# An antibody Fv against a cyanobacterial glycosyl transferase domain protein

The target was the glycosyl transferase family 3 N-terminal domain-containing protein from Cyanophyceae.

Target sequence: MQAQAALPQLSVEQIVERIFTSRKISRADQQWLMSAMLSKDSLSPEDQTLISRLFHSLQKGTIRAVD

Starting Fv, with each chain numbered sequentially: VH: EVQLVQSGAEVKKPGESLKISCKGSGYTDAILIIAWVRQMPGKGLEWMGMIIIFFNVARYSPSFQGQVTISADKSITTAYLQWSSLKASDTAMYYCARVNTTSGPYVDYWGQGTLVTVSS VL: DIVMTQTPLSSPVTLGQPASISCRSSQSLVTSNGTNLLSWLQQRPGQPPRLLIYKASNRFSGVPDRFSGSGAGTDFTLKISRVEAEDVGVYYCMQTYENPYTFGGGTKVEIK

A model of the two together, with the target as the first chain:
């Protein structure tokens, strides 16, 4: 077992799945996703796909922006 | 291909407000983040900040925080840069640019620029 | 803020001869994956900037192969193997490693 805990930090997958499940996106979610998108280590292809799906759902109005 | 088309030149007086725009066209699904860059006459390039179009969430250079507002209208793939009270020192060329995040970050496509002249 | 220092400030060059522009950053621009977040831009007279090189050495689409980028960490170089008349302009390095993104002061390339 590594000395560092294996507990996940927030991930793109966790945030996007919660947003899809709740159909709500908060300002904190938006700021978190902005930081992830601008990460100097680039997003994985899987995470880029999740963000693209999120944006398309926002365009269609199936997810609501909340504060 | 991605294109960024900016609003036309502006001539203003100190104290006036102004909102300039940067509209994406072409493959707009690839236009997620737009940045604003200032170039004062005869000077180099200065990063002002950037915005995620879809969230209307901006990140500012500390030098421009509180000096300008960066906003967006995702329905028309447009970013805005606005001043509540212009100063003569705001006279500059303002460029918008796309921030590529797919294998980035890096800035790849640039608008044609909007010249803002502020004088008495 | 990451300071980007370019040399020379001006580079008069004879047509067909090479030009070399240096950019130094105040801190390393290399990510944990070995990527250097350094770009080179060209601004021709009266025109907006355009991307030449991204991630230190990748030539952007449509950019002639006489342009090349090299370097890592804090020291980067843009080379033009044979300067042409259309290459006149100001060249900027730019870091996208951390906010705020910052530019070098520019290097003016001109034909003598």
């Amino acid at each position: 077992m590594q000395a560092q805990a294996a507990l996940p930090q927030l991930s793109v997958e966790q945030i996007v799945e919660r947003i899809f499940t709740s159909r709500k996106i908060s300002r904190a979610d938006q700021q978190w996703l902005m930081s992830a998108m601008l990460s100097k280590d680039s997003l994985s292809p899987e995470d880029q796909t999740l963000i693209s799906r999120l944006f398309h759902s926002l365009q269609k109005g199936t997810i609501r922006a909340v504060d | 291909e991605v294109q960024l088309v900016q609003s036309g030149a502006e001539v203003k007086k100190p104290g006036e407000s102004l909102k300039i725009s940067c509209k994406g066209s072409g493959y707009t699904d690839a236009i997620l983040i737009i940045a604003w860059v200032r170039q004062m006459p005869g000077k180099g390039l200065e990063w002002m900040g950037m915005i995620i179009i879809f969230f209307n969430v901006a990140r500012y250079s500390p030098s421009f925080q509180g000096q300008v507002t960066i906003s967006a209208d995702k329905s028309i793939t447009t970013a805005y840069l606005q001043w509540s009270s212009l100063k003569a020192s705001d006279t500059a060329m303002y460029y918008c640019a796309r921030v590529n995040t797919t294998s980035g970050p890096y800035v790849d496509y640039w608008g044609q620029g909007t010249l803002v002249t502020v004088s008495s | 803020d990451i300071v980007m220092t370019q040399t020379p400030l001006s580079s008069p060059v004879t047509l067909g001869q090479p030009a070399s522009i240096s950019c130094r950053s105040s801190q390393s621009l290399v990510t944990s994956n070995g990527t250097n977040l350094l770009s080179w831009l060209q601004q021709r007279p009266g025109q907006p900037p355009r991307l030449l090189i991204y991630k230190a050495s990748n030539r952007f689409s449509g950019v002639p192969d006489r342009f090349s980028g090299s370097g890592a960490g804090t020291d980067f170089t843009l080379k033009i193997s044979r300067v042409e008349a259309e290459d006149v302009g100001v060249y900027y390095c730019m870091q996208t490693y951390e906010n705020p993104y910052t530019f070098g002061g520019g290097t003016k390339v001109e034909i003598k």

All structures and outcomes described here were predicted by computation, and no binding was measured.

## CDR-H2 and CDR-L1

Round 1 changed heavy phenylalanine 55 to histidine and heavy alanine 58 to tryptophan. The phenylalanine lay against target Ile25, Gln30, Leu33 and Phe55, while the alanine had no consistent partner. The variant scored below the starting design, which remained the incumbent. It could not be placed reliably on the target, so the contacts offered no explanation. Either a polar ring in a largely hydrophobic patch or the bulk of tryptophan may have been responsible.

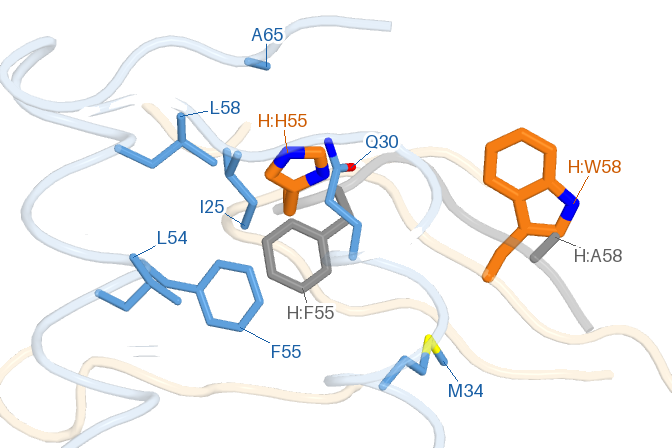
Heavy phenylalanine 55 to histidine and alanine 58 to tryptophan, with old side chains gray, new ones orange and target residues, including Ile25, Gln30 and Phe55, blue. Here and below, any dashes link polar atoms that lie close in one sampled model; the text counts only contacts that most of the models share.

In round 2, light threonine 31, which rested on target Lys40, was changed to aspartate. Predicted binding was reduced, and the change was dropped. No dependable bound arrangement emerged, though repulsion from the neighboring target Asp41 is a plausible cause.

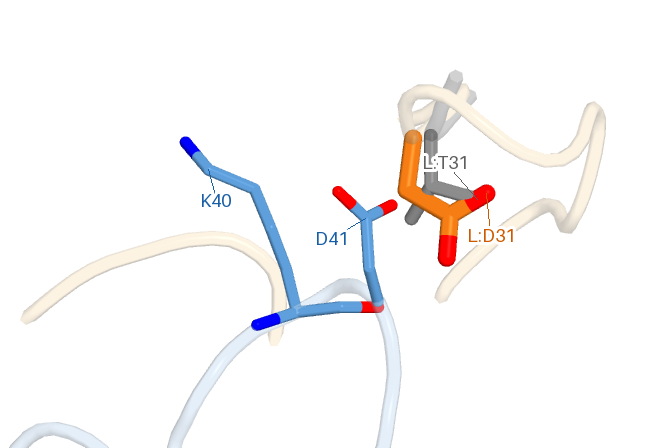
Light threonine 31 to aspartate, laid onto the earlier design's pose beside target Lys40 and Asp41.

Round 3 changed heavy phenylalanine 55 to valine, removing the ring from target Ile25, Gln30, Leu33 and Phe55. The variant scored level with the incumbent and was not kept. Valine reached only target Gln30 and Phe55. Heavy Leu32 lost its contacts with target Met37 and Phe55, but heavy Ile31 and Ile52 now met target Phe55, a rearrangement that may have compensated for the smaller side chain.

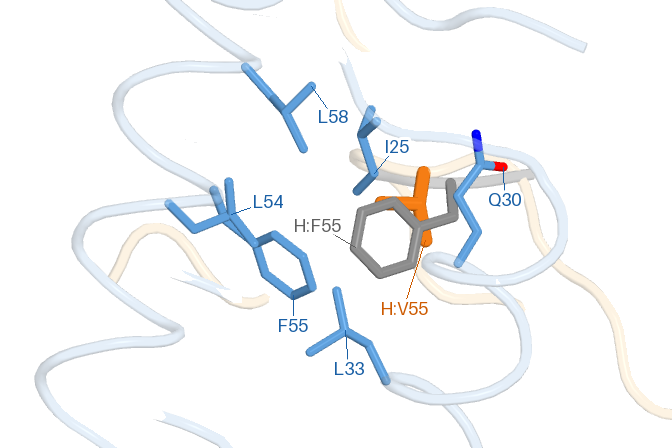
Heavy phenylalanine 55 to valine, with target Ile25, Gln30, Leu33 and Phe55.

## The light chain at target Lys40 and Asp41

Light leucine 37, another neighbor of target Lys40, was changed to glutamine in round 4. Predicted binding was essentially unchanged, and leucine stayed. Glutamine only grazed the lysine, while heavy Pro105 gained a contact with target Leu38. A neutral polar side chain thus seemed tolerable here.

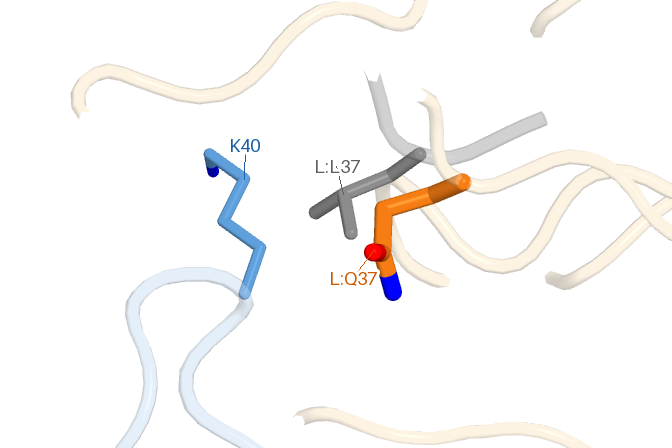
Light leucine 37 to glutamine, with target Lys40.

Round 5 changed light asparagine 33, which scarcely reached target Asp41, to lysine. This variant was predicted to bind better and became the incumbent. The lysine lay against target Asp41, probably helped by its greater length. A positive charge should also suit an acidic neighbor, although no salt bridge was seen.

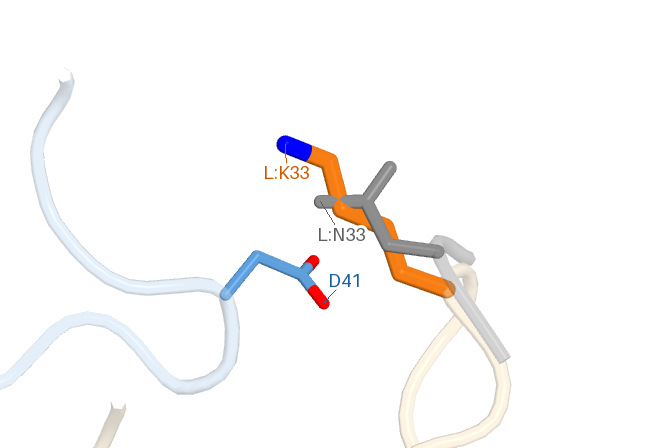
Light asparagine 33 to lysine, with target Asp41.

Round 6 changed light threonine 31 to asparagine. In the incumbent, the threonine touched target Lys40 and hydrogen-bonded to target Asp41. Predicted binding improved, and the change was carried forward. Asparagine stayed against target Lys40 and formed a hydrogen bond to its backbone. Light Ser32 and Lys33 gained backbone-mediated bonds with target Asp41, and heavy Val57 met target Gln31. Asparagine resembles the aspartate of round 2 in shape but is neutral and can donate hydrogen bonds, which may explain their opposite outcomes.

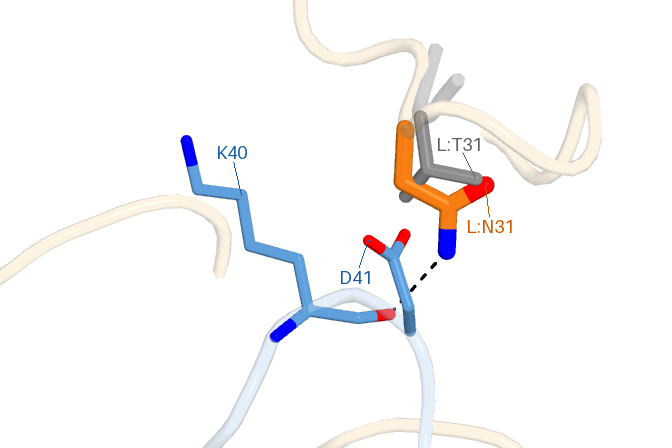
Light threonine 31 to asparagine, with target Lys40 and Asp41.

## The heavy-chain loops

Round 7 combined heavy isoleucine 31 to lysine with heavy isoleucine 52 to leucine. Both isoleucines touched target Met37 and Phe55, and the second also reached target Met34. The variant scored far above the incumbent and replaced it.

Heavy Lys31 kept both contacts and added a hydrogen bond to target Ser52, while heavy Leu52 retained target Met34 and Met37. Nearby, heavy Ala30, Ile33 and Phe54 gained contacts with target Gln59, Leu38 and Leu58, respectively. Heavy Val57 left target Gln30, and light Lys33 no longer lay against target Asp41. Lysine may suit this site because its hydrocarbon stem can cover hydrophobic residues while its amine reaches a polar one, and leucine may have let the loops settle differently. Neither change was tried alone, so the credit could not be divided.

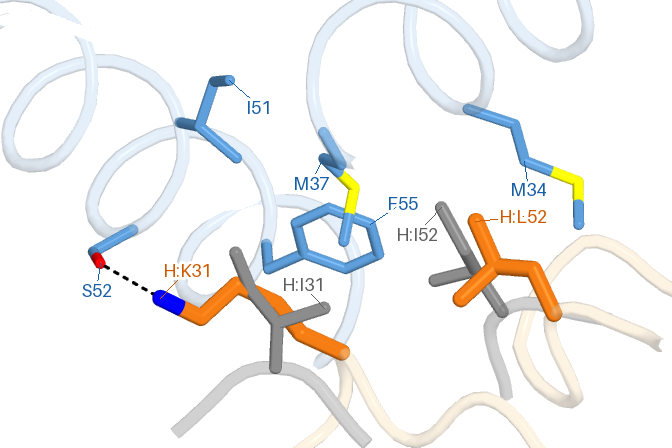
Heavy isoleucine 31 to lysine and isoleucine 52 to leucine, with target Met34, Met37, Ser52 and Phe55.

In CDR-H3, round 8 changed heavy serine 103 to leucine and heavy glycine 104 to glutamine. The serine brushed target Ser42, to which the glycine backbone was hydrogen-bonded. The pair made little difference to predicted binding and was set aside. Leucine only skimmed target Met37, Ser39, Ser42 and Gln48, and glutamine touched target Ser42 without the hydrogen bond. Added heavy-chain packing on target Met34 and Leu38 may have offset that loss.

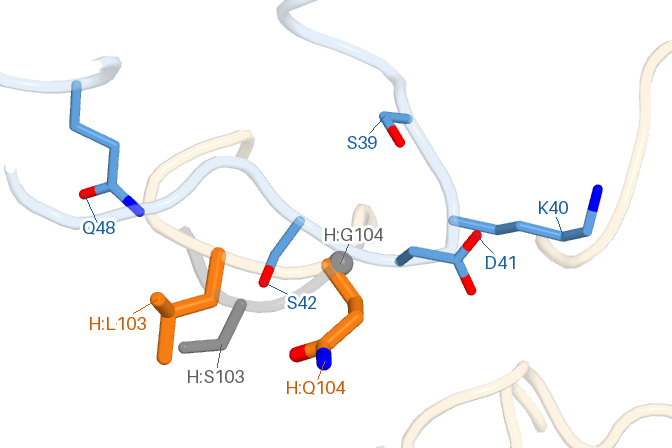
Heavy serine 103 to leucine and glycine 104 to glutamine, with target Ser39, Ser42 and Gln48.

Heavy threonine 101, which sat against target Met37, was changed to valine in round 9. The two designs scored about the same, so threonine was retained. Valine, similar in shape, contacted both target Met37 and Leu38, suggesting that neither the hydroxyl nor the extra contact was decisive.

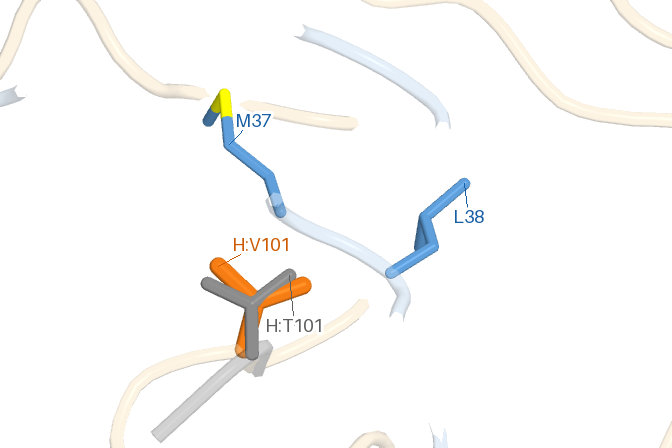
Heavy threonine 101 to valine, with target Met37 and Leu38.

## Both chains along the target's helices and loop

Round 10 changed heavy arginine 59 to leucine and light serine 32 to isoleucine. The arginine hydrogen-bonded to target Ser35 and to both the backbone and side chain of target Gln31, and it lay across target Met34. The serine bonded to target Asp41 through its backbone and hydroxyl. Predicted binding was greatly reduced, and both changes were discarded.

Leucine made only glancing contact with target Met34 and Leu38, and the backbones of heavy Phe55 and Asn56 lost their bonds to target Arg27. Isoleucine kept the backbone bond to target Asp41 but offered packing in place of the hydroxyl bond. Loss of the arginine's network seemed the likelier cause, though it was not isolated.

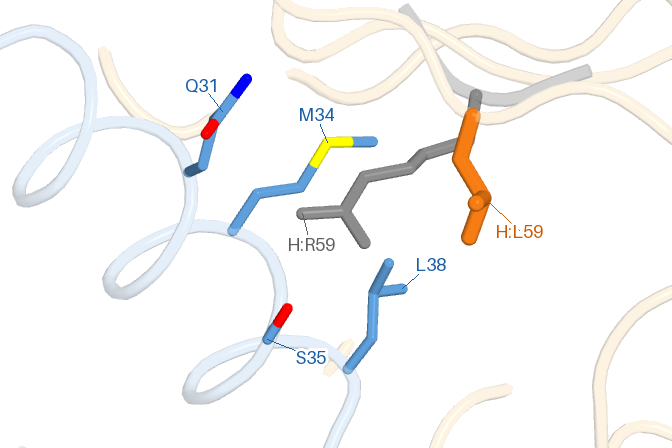
Heavy arginine 59 to leucine, with target Gln31, Met34, Ser35 and Leu38.

In round 11, light lysine 33, then hydrogen-bonded to the backbone of target Asp41, was changed to histidine. The variant was predicted to bind about as well as the incumbent, which stood. Histidine preserved the bond and also leaned on the aspartate. Since histidine is mostly neutral, reach and hydrogen bonding may have mattered more here than a full positive charge.

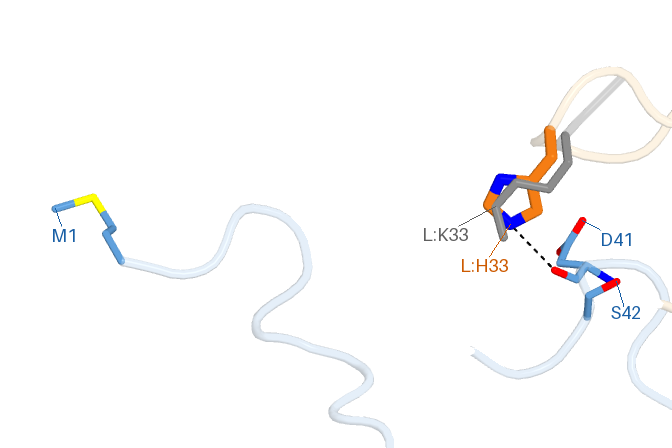
Light lysine 33 to histidine, with target Met1, Asp41 and Ser42.

Round 12 changed light leucine 37, still resting on target Lys40, to aspartate. The variant scored far below the incumbent and was rejected. Aspartate hardly reached the lysine and formed no salt bridge, although heavy Pro105 and light Lys33 gained contacts with target Leu38 and Asp41, respectively. Glutamine had given up the same packing without penalty in an earlier background, so the charge was the more probable cause, perhaps through partial burial or proximity to target Asp41.

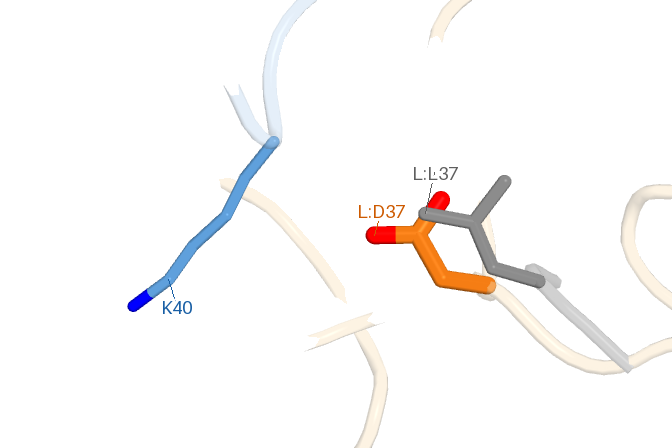
Light leucine 37 to aspartate, with target Lys40.

Round 13 paired heavy phenylalanine 55 to tyrosine with light serine 32 to threonine. The phenylalanine sat among target Ile25, Gln30, Leu33, Phe55 and Leu58, with its backbone bonded to target Arg27, and the serine was bonded to target Asp41. This variant was predicted to bind far worse, and neither change was kept.

Threonine preserved the serine's bonds and added packing on target Asp41. Tyrosine kept its backbone bond but lost target Ile25 and Leu33. Heavy Ala30 and Phe54 also parted from target Gln59 and Phe55, respectively, and heavy Asn56 lost its bond to target Arg27. A hydroxyl poorly accommodated in the hydrophobic patch would explain this pattern, but a contribution from threonine could not be excluded.

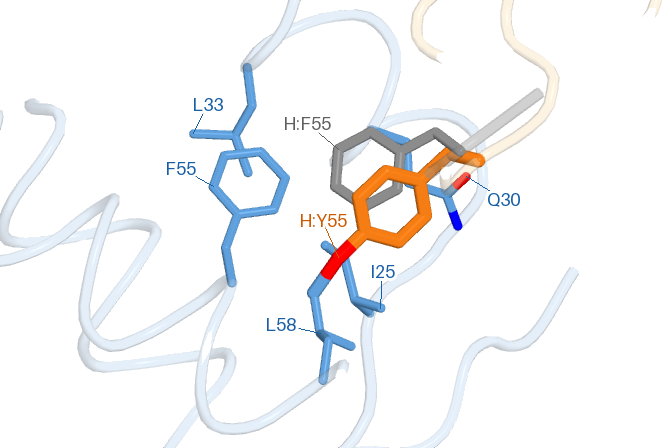
Heavy phenylalanine 55 to tyrosine, with target Ile25, Gln30, Leu33, Phe55 and Leu58.

## The surface from target Gln31 to Ser42

Light tyrosine 101 in CDR-L3, in faint contact with target Leu38, was changed to phenylalanine in round 14. Predicted binding stayed much the same, and tyrosine remained. Phenylalanine had no persistent target contact, while light Lys33 touched target Asp41 and bonded to the backbone of target Ser42. The tyrosine hydroxyl apparently contributed little.

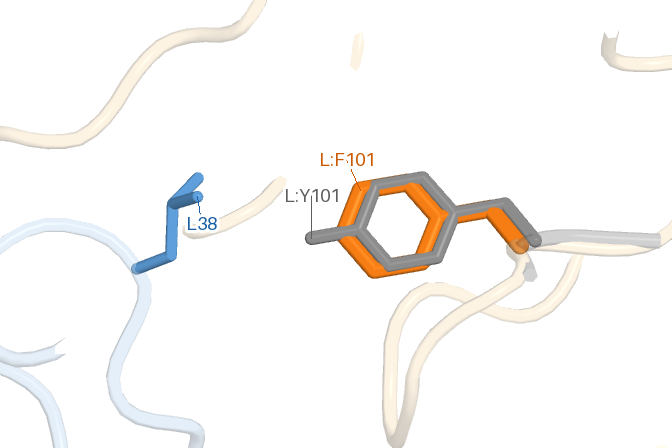
Light tyrosine 101 to phenylalanine, with target Leu38.

Round 15 changed heavy valine 57, which lay against target Gln31 and Met34, to threonine. The variant scored on a par with the incumbent and did not replace it. Threonine kept only target Gln31, and heavy Asn56 lost its bond to target Arg27. Light Lys33 made the same gains as in round 14, possibly balancing these losses.

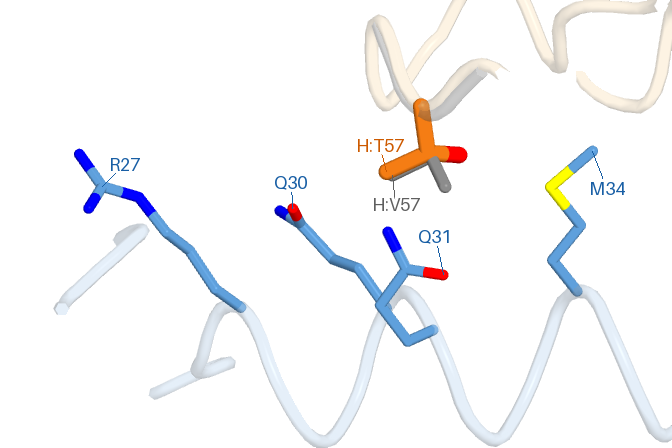
Heavy valine 57 to threonine, with target Arg27, Gln30, Gln31 and Met34.

In round 16, light serine 32, with its backbone and hydroxyl bonded to target Asp41, was changed to methionine. Predicted binding was about the same, so serine was kept. Methionine held the backbone bond and lay along the aspartate, and heavy Pro105 met target Leu38. The hydroxyl therefore seemed dispensable, which pointed toward the heavy-chain changes in rounds 10 and 13. However, isoleucine and threonine both branch at the beta carbon, unlike methionine, and might have carried a cost of their own.

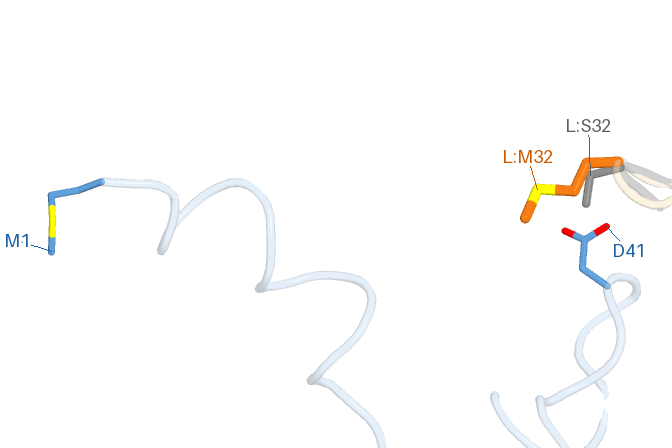
Light serine 32 to methionine, with target Met1 and Asp41.

Round 17 changed heavy serine 103, which just reached target Ser42, to asparagine. The variant scored neither clearly above nor below the incumbent and was not adopted. The asparagine's backbone hydrogen-bonded to target Ser42, and light Lys33 bonded to that residue's backbone. Such bonds may bring little when they merely replace bonds to water.

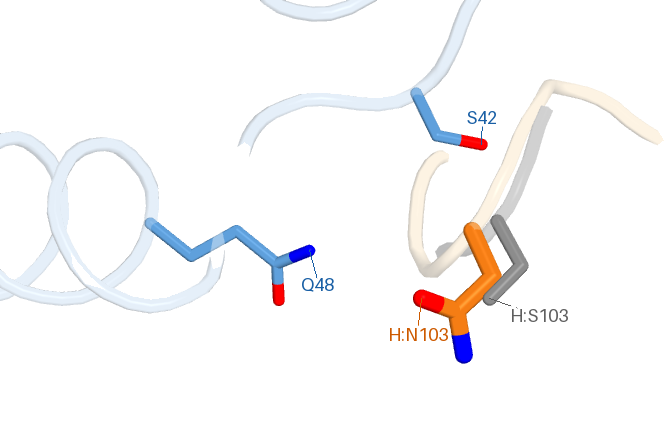
Heavy serine 103 to asparagine, with target Ser42 and Gln48.

## The interface as a whole

The best design was the incumbent from round 7, which was predicted to bind far better than the start. It carried light asparagine 33 to lysine, light threonine 31 to asparagine, heavy isoleucine 31 to lysine and heavy isoleucine 52 to leucine.

Its sequence: VH: EVQLVQSGAEVKKPGESLKISCKGSGYTDAKLIIAWVRQMPGKGLEWMGMILIFFNVARYSPSFQGQVTISADKSITTAYLQWSSLKASDTAMYYCARVNTTSGPYVDYWGQGTLVTVSS VL: DIVMTQTPLSSPVTLGQPASISCRSSQSLVNSKGTNLLSWLQQRPGQPPRLLIYKASNRFSGVPDRFSGSGAGTDFTLKISRVEAEDVGVYYCMQTYENPYTFGGGTKVEIK

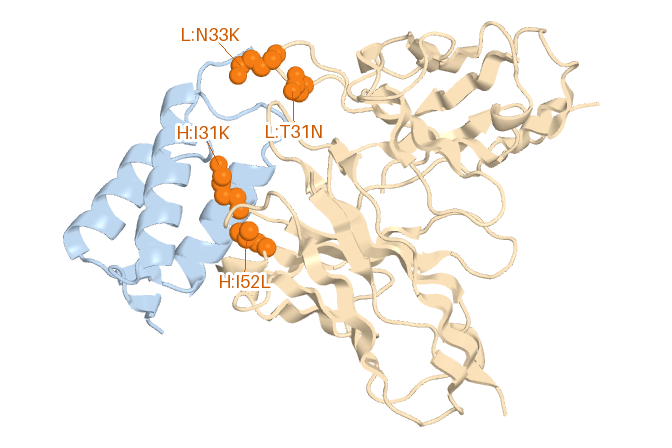
The final complex, with the target pale blue, the binder pale orange and side chains that differ from the start as orange spheres.

On the target's helices, the predictions favored a hydrophobic heavy-chain surface bordered by long hydrogen-bond donors. Heavy Phe54 and Phe55 together covered the patch around target Ile25, Leu33, Phe55 and Leu58, although valine was tolerated at heavy position 55 in the starting design. Heavy Leu52 met target Met34 and Met37, and heavy Ile33 and Met50 met target Leu38. Heavy Lys31, favored jointly with heavy Leu52, reached target Ser52, while heavy Arg59 bonded to target Gln31 and Ser35.

At the target's Lys40 and Asp41 loop, the predictions favored a neutral amide at light position 31, lysine or histidine at light position 33 and an uncharged residue at light position 37. The changes tried at heavy positions 57, 101, 103 and 104 and at light position 101 brought no clear gain.

The predictions disfavored aspartate at light positions 31 and 37, despite the nearby target lysine. With less certainty, because the changes came in pairs, they also argued against polar rings at heavy position 55, tryptophan at heavy position 58, the loss of heavy Arg59 and beta-branched residues at light position 32.